Interviewer: The target is an MJ0042 family finger-like domain-containing protein from Paucidesulfovibrio, possibly just one domain of it: MTVEKTYQAGDAIESKCNRCKDVRMHVVVAMDGGEIVKVQCKTCGSLHKHPKAKKTTAKRPRGSRAVAKTVKALKNAAEQVQDWENALNGKDMGSAKPFGSEGSAVVGGLIDHPKFGVGVVQKLVPPNKMEVLFRNGPKLMVQTM

The starting binder is an antibody Fv, numbered sequentially along each chain: VH: DVQLQESGPSLVKPSQTLSLTCSVTGDTIDDEQWSWIRKFPGNRLEYMGFVPELADPFYNPSLKSRISITRDTSKNQYYLDLNSVTTEDTATYYCANLTRNYWGQGTLVTVSA VL: DIVLTQSPATLSVTPGNSVSLSCRASQSVGQLLHWYQQKSHESPRLLIKYVTRLESGIPSRFSGSGSGTDFTLSINSVETEDFGMYFCQQDKGVNLTFGGGTKLEIK

Here is the predicted structure of the unmutated complex.
Amino acid sequence: MTVEKTYQAGDAIESKCNRCKDVRMHVVVAMDGGEIVKVQCKTCGSLHKHPKAKKTTAKRPRGSRAVAKTVKALKNAAEQVQDWENALNGKDMGSAKPFGSEGSAVVGGLIDHPKFGVGVVQKLVPPNKMEVLFRNGPKLMVQTM
Amino acid sequence: DVQLQESGPSLVKPSQTLSLTCSVTGDTIDDEQWSWIRKFPGNRLEYMGFVPELADPFYNPSLKSRISITRDTSKNQYYLDLNSVTTEDTATYYCANLTRNYWGQGTLVTVSA
Amino acid sequence: DIVLTQSPATLSVTPGNSVSLSCRASQSVGQLLHWYQQKSHESPRLLIKYVTRLESGIPSRFSGSGSGTDFTLSINSVETEDFGMYFCQQDKGVNLTFGGGTKLEIK
Repeated sequence: MTVEKTYQAGDAIESKCNRCKDVRMHVVVAMDGGEIVKVQCKTCGSLHKHPKAKKTTAKRPRGSRAVAKTVKALKNAAEQVQDWENALNGKDMGSAKPFGSEGSAVVGGLIDHPKFGVGVVQKLVPPNKMEVLFRNGPKLMVQTM
Repeated sequence: DVQLQESGPSLVKPSQTLSLTCSVTGDTIDDEQWSWIRKFPGNRLEYMGFVPELADPFYNPSLKSRISITRDTSKNQYYLDLNSVTTEDTATYYCANLTRNYWGQGTLVTVSA
Repeated sequence: DIVLTQSPATLSVTPGNSVSLSCRASQSVGQLLHWYQQKSHESPRLLIKYVTRLESGIPSRFSGSGSGTDFTLSINSVETEDFGMYFCQQDKGVNLTFGGGTKLEIK
């Protein structure tokens, strides 16, 4: 890990690290007056002059790659939260059933998952899975039992 | 036994960029919403924003032009960068996952000449 | 932004007595209202989520009620370990906000 860190506020360009395979993120070591002096890769510590915050260019296939990777989470964060709020409309969150509790899941029922919070069962997937909509998007999971 | 640990400088000069790292151990940071929250002197809490796995981050509008939250899944870390700081940015900074009720211990950052 | 206004700012109580802390939202947050305790030099501790759901490990003397814009945290028979700051927090939408806090202190 060498020397200089660089602080990034300029282009939305993620920096391509020449030493790492594909570290998207650099830490801007210091910013003076909104200008980036240097960037340092958080993975390998290599020091670069900035304007090459090019991980895969932000204006390039910016949405497509993200979309392809998580189809069920295609929406931005605000849209995901809105879908979740809409699905909860009219339901009593205080009565959500703990994930893993006895009994079969039912469509429209509420599950309180220790990792994902309260979700709405959207679909049962035989023989033992269910799709549940959580605040951070839909998840396919095994019913407990 | 998931743990969140903030690291970074405790003193930053005005006009510089405040950079913090949250290291997460005991679980991976993918497919969850990881946040930064700060507490000012006087006990006022401010939600700063979060970074989802594959969508654009959300930033508090009061900070939008100055803040960047990013993640590095290979290191299981996520980061806060706050540009052009002033003494008003002096606060204890927490990384957190509010859905799972995980909070880091908090790190005091003082902005002073 | 949804502003959460907590009252009173400070509440002095003798251990053994019961108290209620108020949180009022500037617009409806539905059930997306949570309560935290924070003691000096500690991180916030979640007490109640979604208005009424007591978090695991939290004593049953804590309870929550309300809906929409008006919410109450009640502590039945306050114990000395309960003194500290209490915050409400809403997460309707993506821009989460906290209330200004109520300090619960020994009388």

Where do they meet?

Designer: The antibody covers a helical surface including target A77, W84, E85 and M93, strand residues D112 and V118, and loops bearing K115, F116, R135 and N136. Every structure and every effect on binding here comes from computation, with nothing measured experimentally.

Interviewer: The first round changes heavy D to E at position 31, in CDR-H1. What happens?

Designer: It ranks about the same, so the parent sequence, our best so far, stays. Heavy D31 hydrogen-bonds through its backbone to target N136, whereas E31, in a shifted pose, only grazes target L47. That bond appears dispensable.

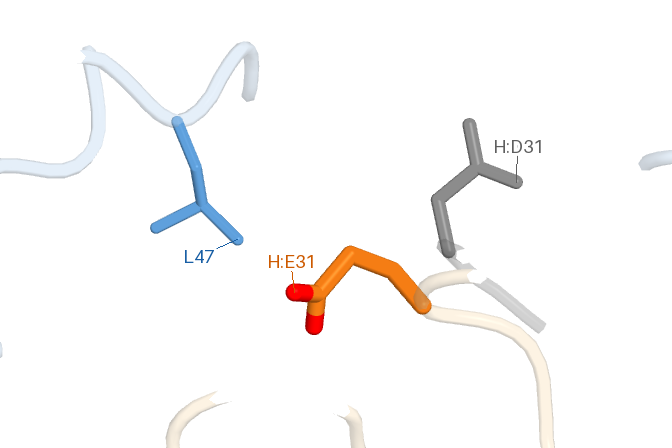
Heavy D to E at position 31 beside target L47, with the old side chain gray, the new one orange and the target blue. Only one of the repeated predictions is pictured each time, with dashes for its possible hydrogen bonds; the text follows the consensus of the predictions, so the two can differ.

Interviewer: What about heavy R to T at position 100, in CDR-H3, with light Y to P at position 50, in CDR-L2?

Designer: That is a large predicted loss. Heavy T100 still touches target K115 without arginine's like charge, but light P50 keeps only target M93, where tyrosine also reaches V118. Losing the aromatic ring may outweigh any electrostatic relief, though either mutation could be responsible.

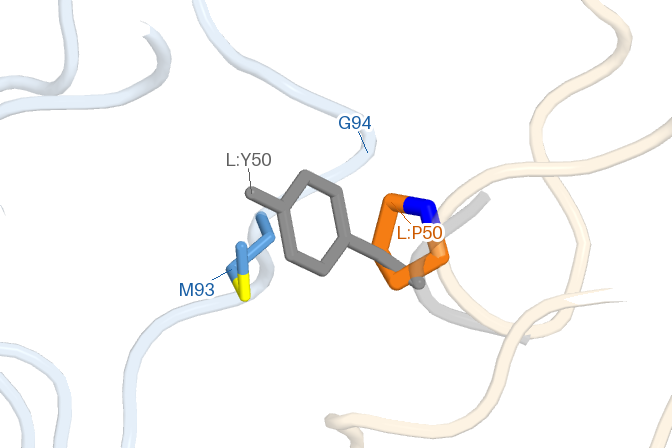
Light Y to P at position 50, with target M93 and G94.

Interviewer: And light Y to F at position 50, with light D to Y at position 91, in CDR-L3?

Designer: The ranking hardly moves, and neither is kept. Light F50 preserves the contacts with target M93 and V118, suggesting the hydroxyl is optional. Light Y91 gives up aspartate's salt bridge to target R135 but lies against both R135 and W84, perhaps an even trade.

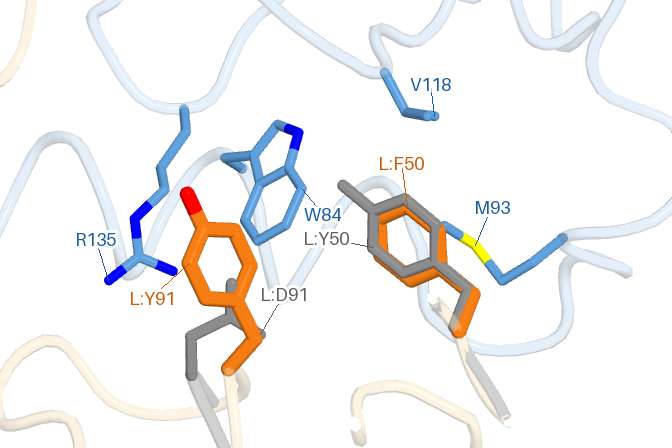
Light D to Y at position 91 and Y to F at position 50, with target W84, M93, V118 and R135.

Interviewer: Next comes heavy R to L at position 100, with light Y to A at position 50.

Designer: This is a far poorer predicted binder. No reliable arrangement emerges, so new contacts cannot be read. Alanine removes the ring covering target M93 and V118, a plausible cost, but the arginine beside target K115 goes too.

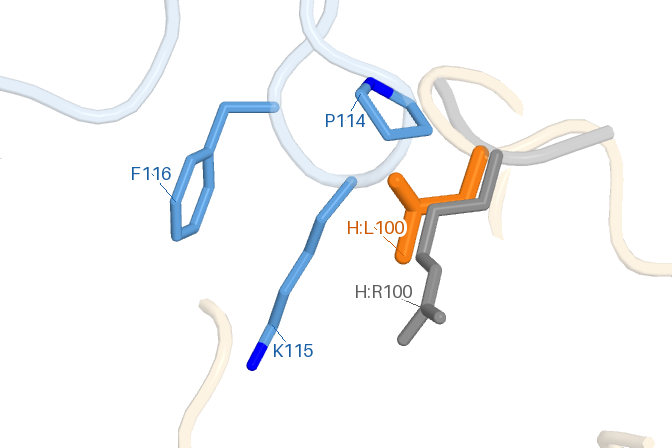
Heavy R to L at position 100, overlaid on the parent pose near target P114, K115 and F116.

Interviewer: How does heavy D to E at position 31 fare with light V to F at position 94, in CDR-L3?

Designer: It ranks worse. Heavy E31 merely brushes target N136 and K139, while light F94 meets target A77, A78 and V81, as valine does. Since the heavy mutation alone is neutral, suspicion falls on phenylalanine, which may be too bulky against this helix.

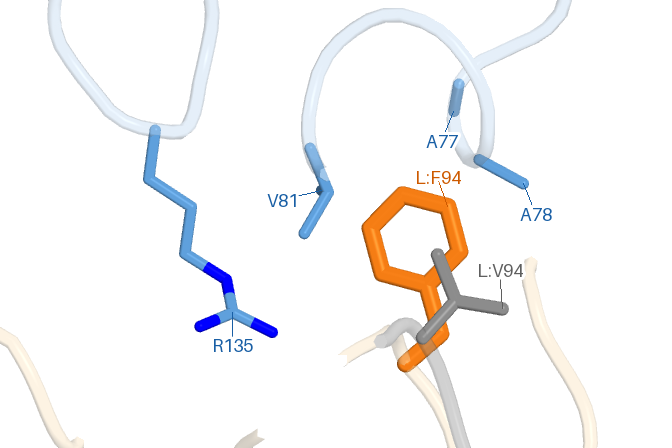
Light V to F at position 94, with target A77, A78, V81 and R135.

Interviewer: What of heavy Q to E at position 33, in CDR-H1, with light V to A at position 51, in CDR-L2?

Designer: A predicted gain, and both enter the parent sequence. Heavy Q33 rests against target N136, whereas E33 forms a salt bridge with target R135. Light position 51 makes no steady contact either way, so the new charge pair is the likelier cause, although it is not isolated.

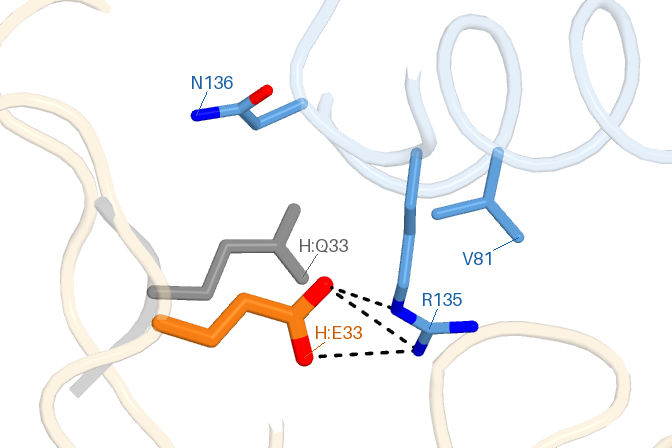
Heavy Q to E at position 33, with target V81, R135 and N136.

Interviewer: Now take heavy R to L at position 100, with light V to Y at position 94.

Designer: The pair is expected to hurt badly. The complex cannot be placed with confidence, leaving no new contacts to explain it. Tyrosine may crowd the target helix where valine fits, but heavy L100, replacing the arginine at target K115, has now appeared in both variants with uncertain poses.

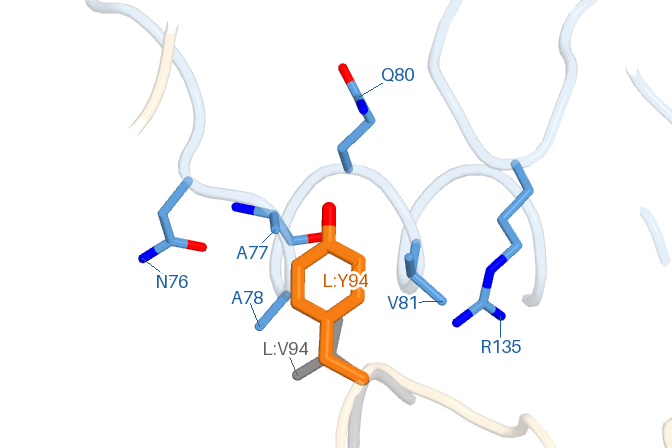
Light V to Y at position 94, overlaid on the parent pose near target A77, A78 and V81.

Interviewer: What follows from heavy F to R at position 50, in CDR-H2, and heavy T to F at position 99, in CDR-H3?

Designer: The modelled interaction gets much weaker. Heavy R50 loses phenylalanine's contact with target A77, a nonpolar side chain offering a charge little. Heavy F99 touches target F116, as threonine does, but the pose moves and heavy E33 loses its bridge to target R135. Either mutation might drive that.

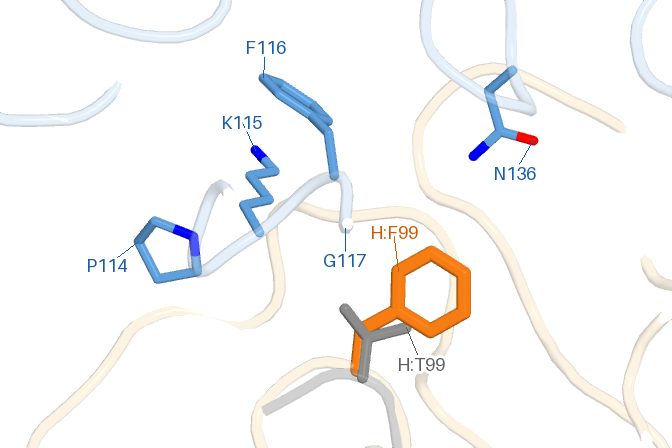
Heavy T to F at position 99, with target K115, F116 and N136.

Interviewer: And light Y to D at position 50 with light R to E at position 53, both in CDR-L2?

Designer: That ranks far worse, with no dependable pose. In the parent sequence, light R53 pairs with target D112 and hydrogen-bonds to the target backbone at M93, G94 and A96. Glutamate would probably repel that aspartate and cannot donate those bonds, while light D50 would put charge against greasy target M93 and V118.

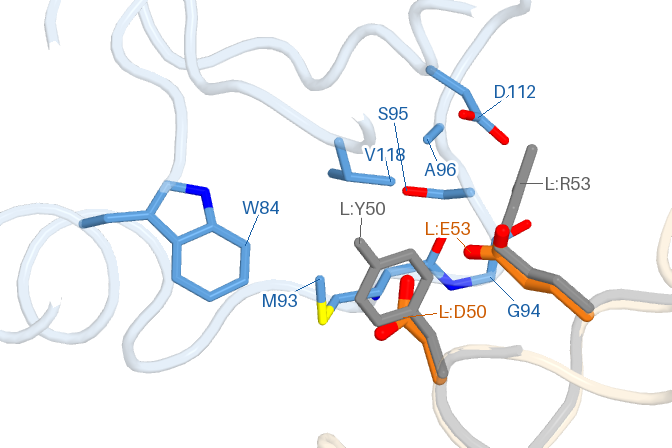
Light R to E at position 53 and Y to D at position 50, overlaid on the parent pose near target M93, D112 and V118.

Interviewer: This round has heavy F to W at position 50 and light Y to S at position 50.

Designer: It brings a large predicted loss. Heavy W50 keeps target A77 and adds N136, but light S50 lets go of target M93 and V118, and light R53 loses some bonds to the target backbone. Extra heavy-chain contacts apparently cannot compensate, though tryptophan's own effect is unknown.

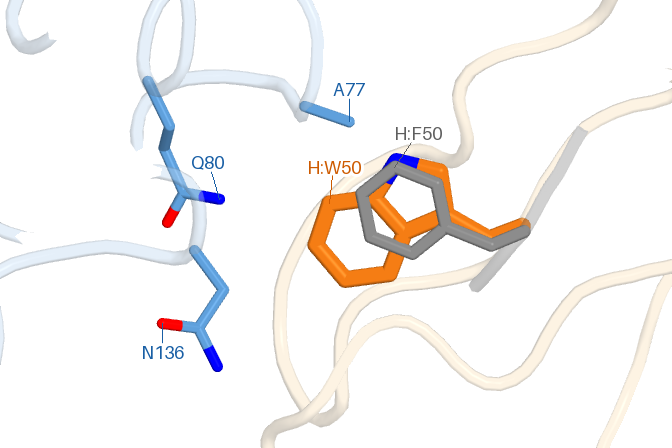
Heavy F to W at position 50, with target A77, Q80 and N136.

Interviewer: How about heavy T to I at position 99, with light D to S at position 91?

Designer: This is a better predicted binder and becomes the parent sequence. Heavy I99 leans on target R135, where threonine touches target F116. Light S91 keeps the backbone hydrogen bond to target R135 but gives up the salt bridge. Added nonpolar packing may help, and heavy E33 may already satisfy that arginine's charge, but the credit cannot be divided.

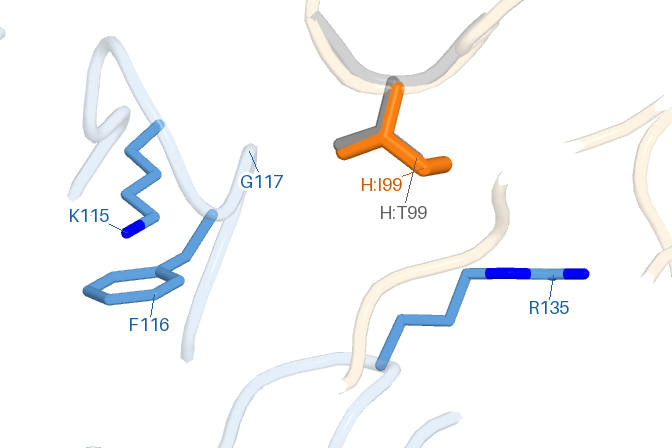
Heavy T to I at position 99, with target K115, F116, G117 and R135.

Interviewer: What does light Y to L at position 50 do alone?

Designer: The modelled interaction gets weaker. Leucine still reaches target M93 and V118, but the pose shifts, light L32 loses target E85 and M93, and light Q31 loses a hydrogen bond to target D92. Given the tolerance for phenylalanine, a flat ring probably seats this region better than a branched chain.

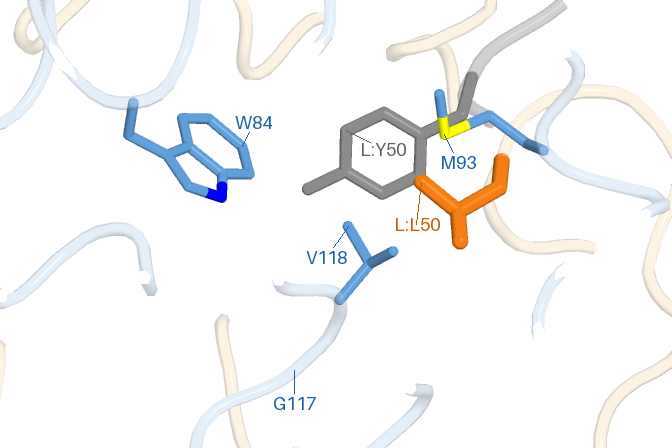
Light Y to L at position 50, with target W84, M93, G117 and V118.

Interviewer: Next is heavy D to R at position 31, with light K to S at position 49, in the framework.

Designer: Together they rank far worse. Heavy position 31 only skims the target before and after, but light S49 loses lysine's salt bridge to target D112. The bridge from heavy D30 to target K115 also goes, so both mutations may contribute.

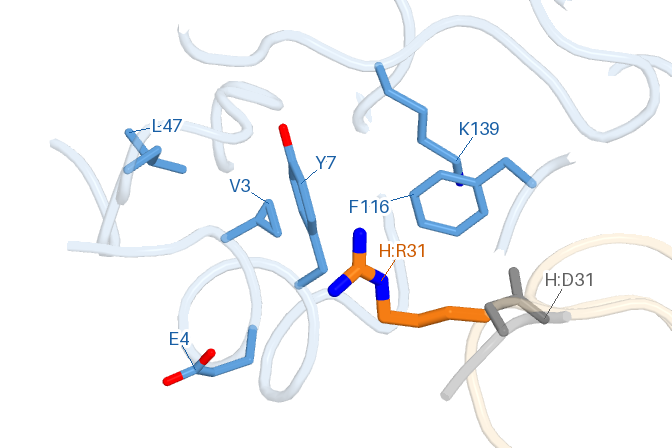
Heavy D to R at position 31, with target residues including L47, F116 and K139.

Interviewer: And heavy L to V at position 54, in CDR-H2, with heavy I to Y at position 99?

Designer: They make a much poorer predicted binder. Heavy V54 trades leucine's contact with target L47 for a glancing one with M25. Heavy Y99 adds a hydrogen bond to target R135, yet heavy D30 and E32 lose their bridges to target K115. As with heavy F99, a ring may displace the interface, though neither is tested alone.

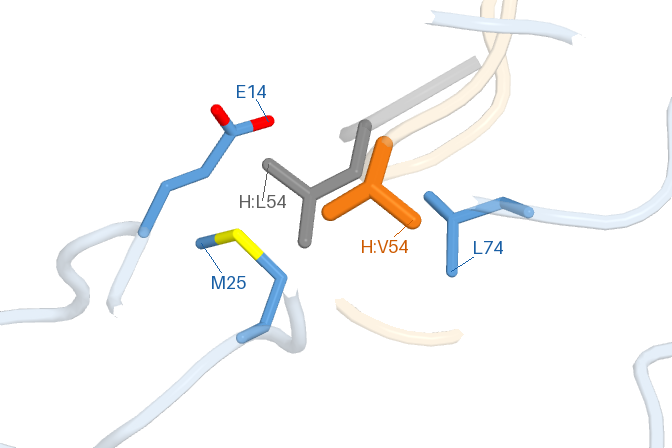
Heavy L to V at position 54, with target E14, M25 and L74.

Interviewer: What about heavy P to R at position 52, in CDR-H2?

Designer: It is expected to help, and joins the parent sequence. Proline has no lasting contact, while arginine hydrogen-bonds to target Q80 and to the side chain and backbone of target N136. Its reach and donor groups seem to suit these amides. The pose also adjusts, bringing heavy L54 and A55 against target K75.

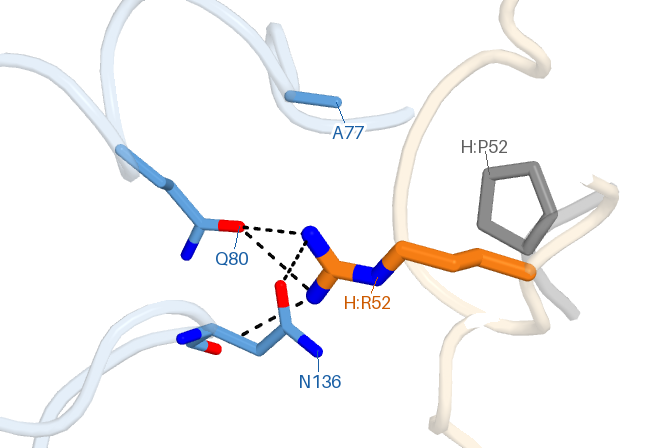
Heavy P to R at position 52, with target A77, Q80 and N136.

Interviewer: And heavy E to D at position 53, in the same loop?

Designer: The prediction is essentially unchanged, so the parent sequence stands. Glutamate grazes target L74, while aspartate forms a salt bridge with target K38. That pairing may only repay the cost of shedding water.

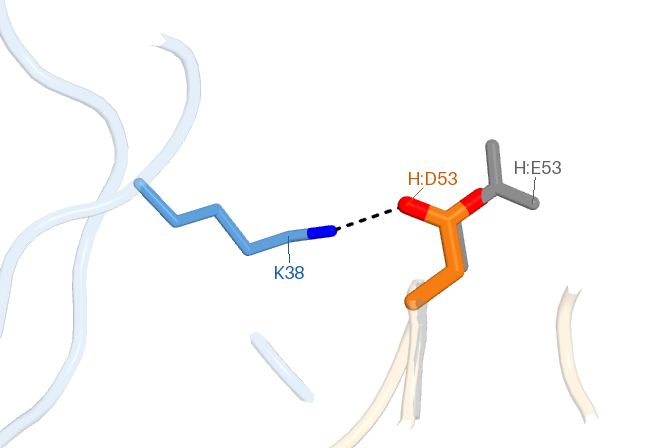
Heavy E to D at position 53, with target K38.

Interviewer: Which design is best overall?

Designer: It carries heavy Q to E at position 33, P to R at position 52 and T to I at position 99, plus light V to A at position 51 and D to S at position 91. It ranks far better than the start, with a confidently modelled interface.

Its sequence is: VH: DVQLQESGPSLVKPSQTLSLTCSVTGDTIDDEEWSWIRKFPGNRLEYMGFVRELADPFYNPSLKSRISITRDTSKNQYYLDLNSVTTEDTATYYCANLIRNYWGQGTLVTVSA VL: DIVLTQSPATLSVTPGNSVSLSCRASQSVGQLLHWYQQKSHESPRLLIKYATRLESGIPSRFSGSGSGTDFTLSINSVETEDFGMYFCQQSKGVNLTFGGGTKLEIK

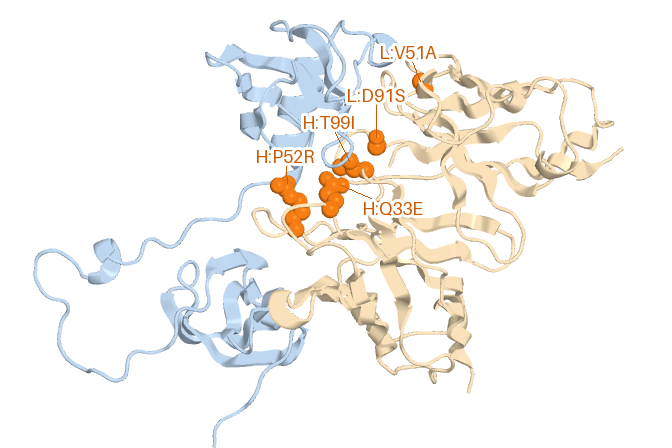
The final complex, with the target pale blue, the binder pale orange and side chains that differ from the start as orange spheres.

Interviewer: So what does this target want from a binder?

Designer: On the light chain, the predictions favor an aromatic ring at position 50 over target M93 and V118, and probably positive side chains at 49 and 53 facing target D112. Light position 94 seems best kept compact, while light 91 need not be acidic.

On the heavy chain, they favor arginine at 52 for target Q80 and N136, the only gain traced to a single mutation. Paired mutations suggest an acid at heavy 33 for target R135, preserved bridges from heavy D30 and E32 to target K115, and a nonpolar ring at heavy 50 against target A77. They also point to a medium-sized hydrophobic residue such as heavy I99, which meets target F116 in the final complex.

The predictions argue against replacing the aromatic ring at light 50 and, less certainly, against adding one at light 94 or heavy 99. Heavy R100 is worth keeping despite the like charge of target K115, since every variant replacing it ranks far worse, though always alongside another mutation.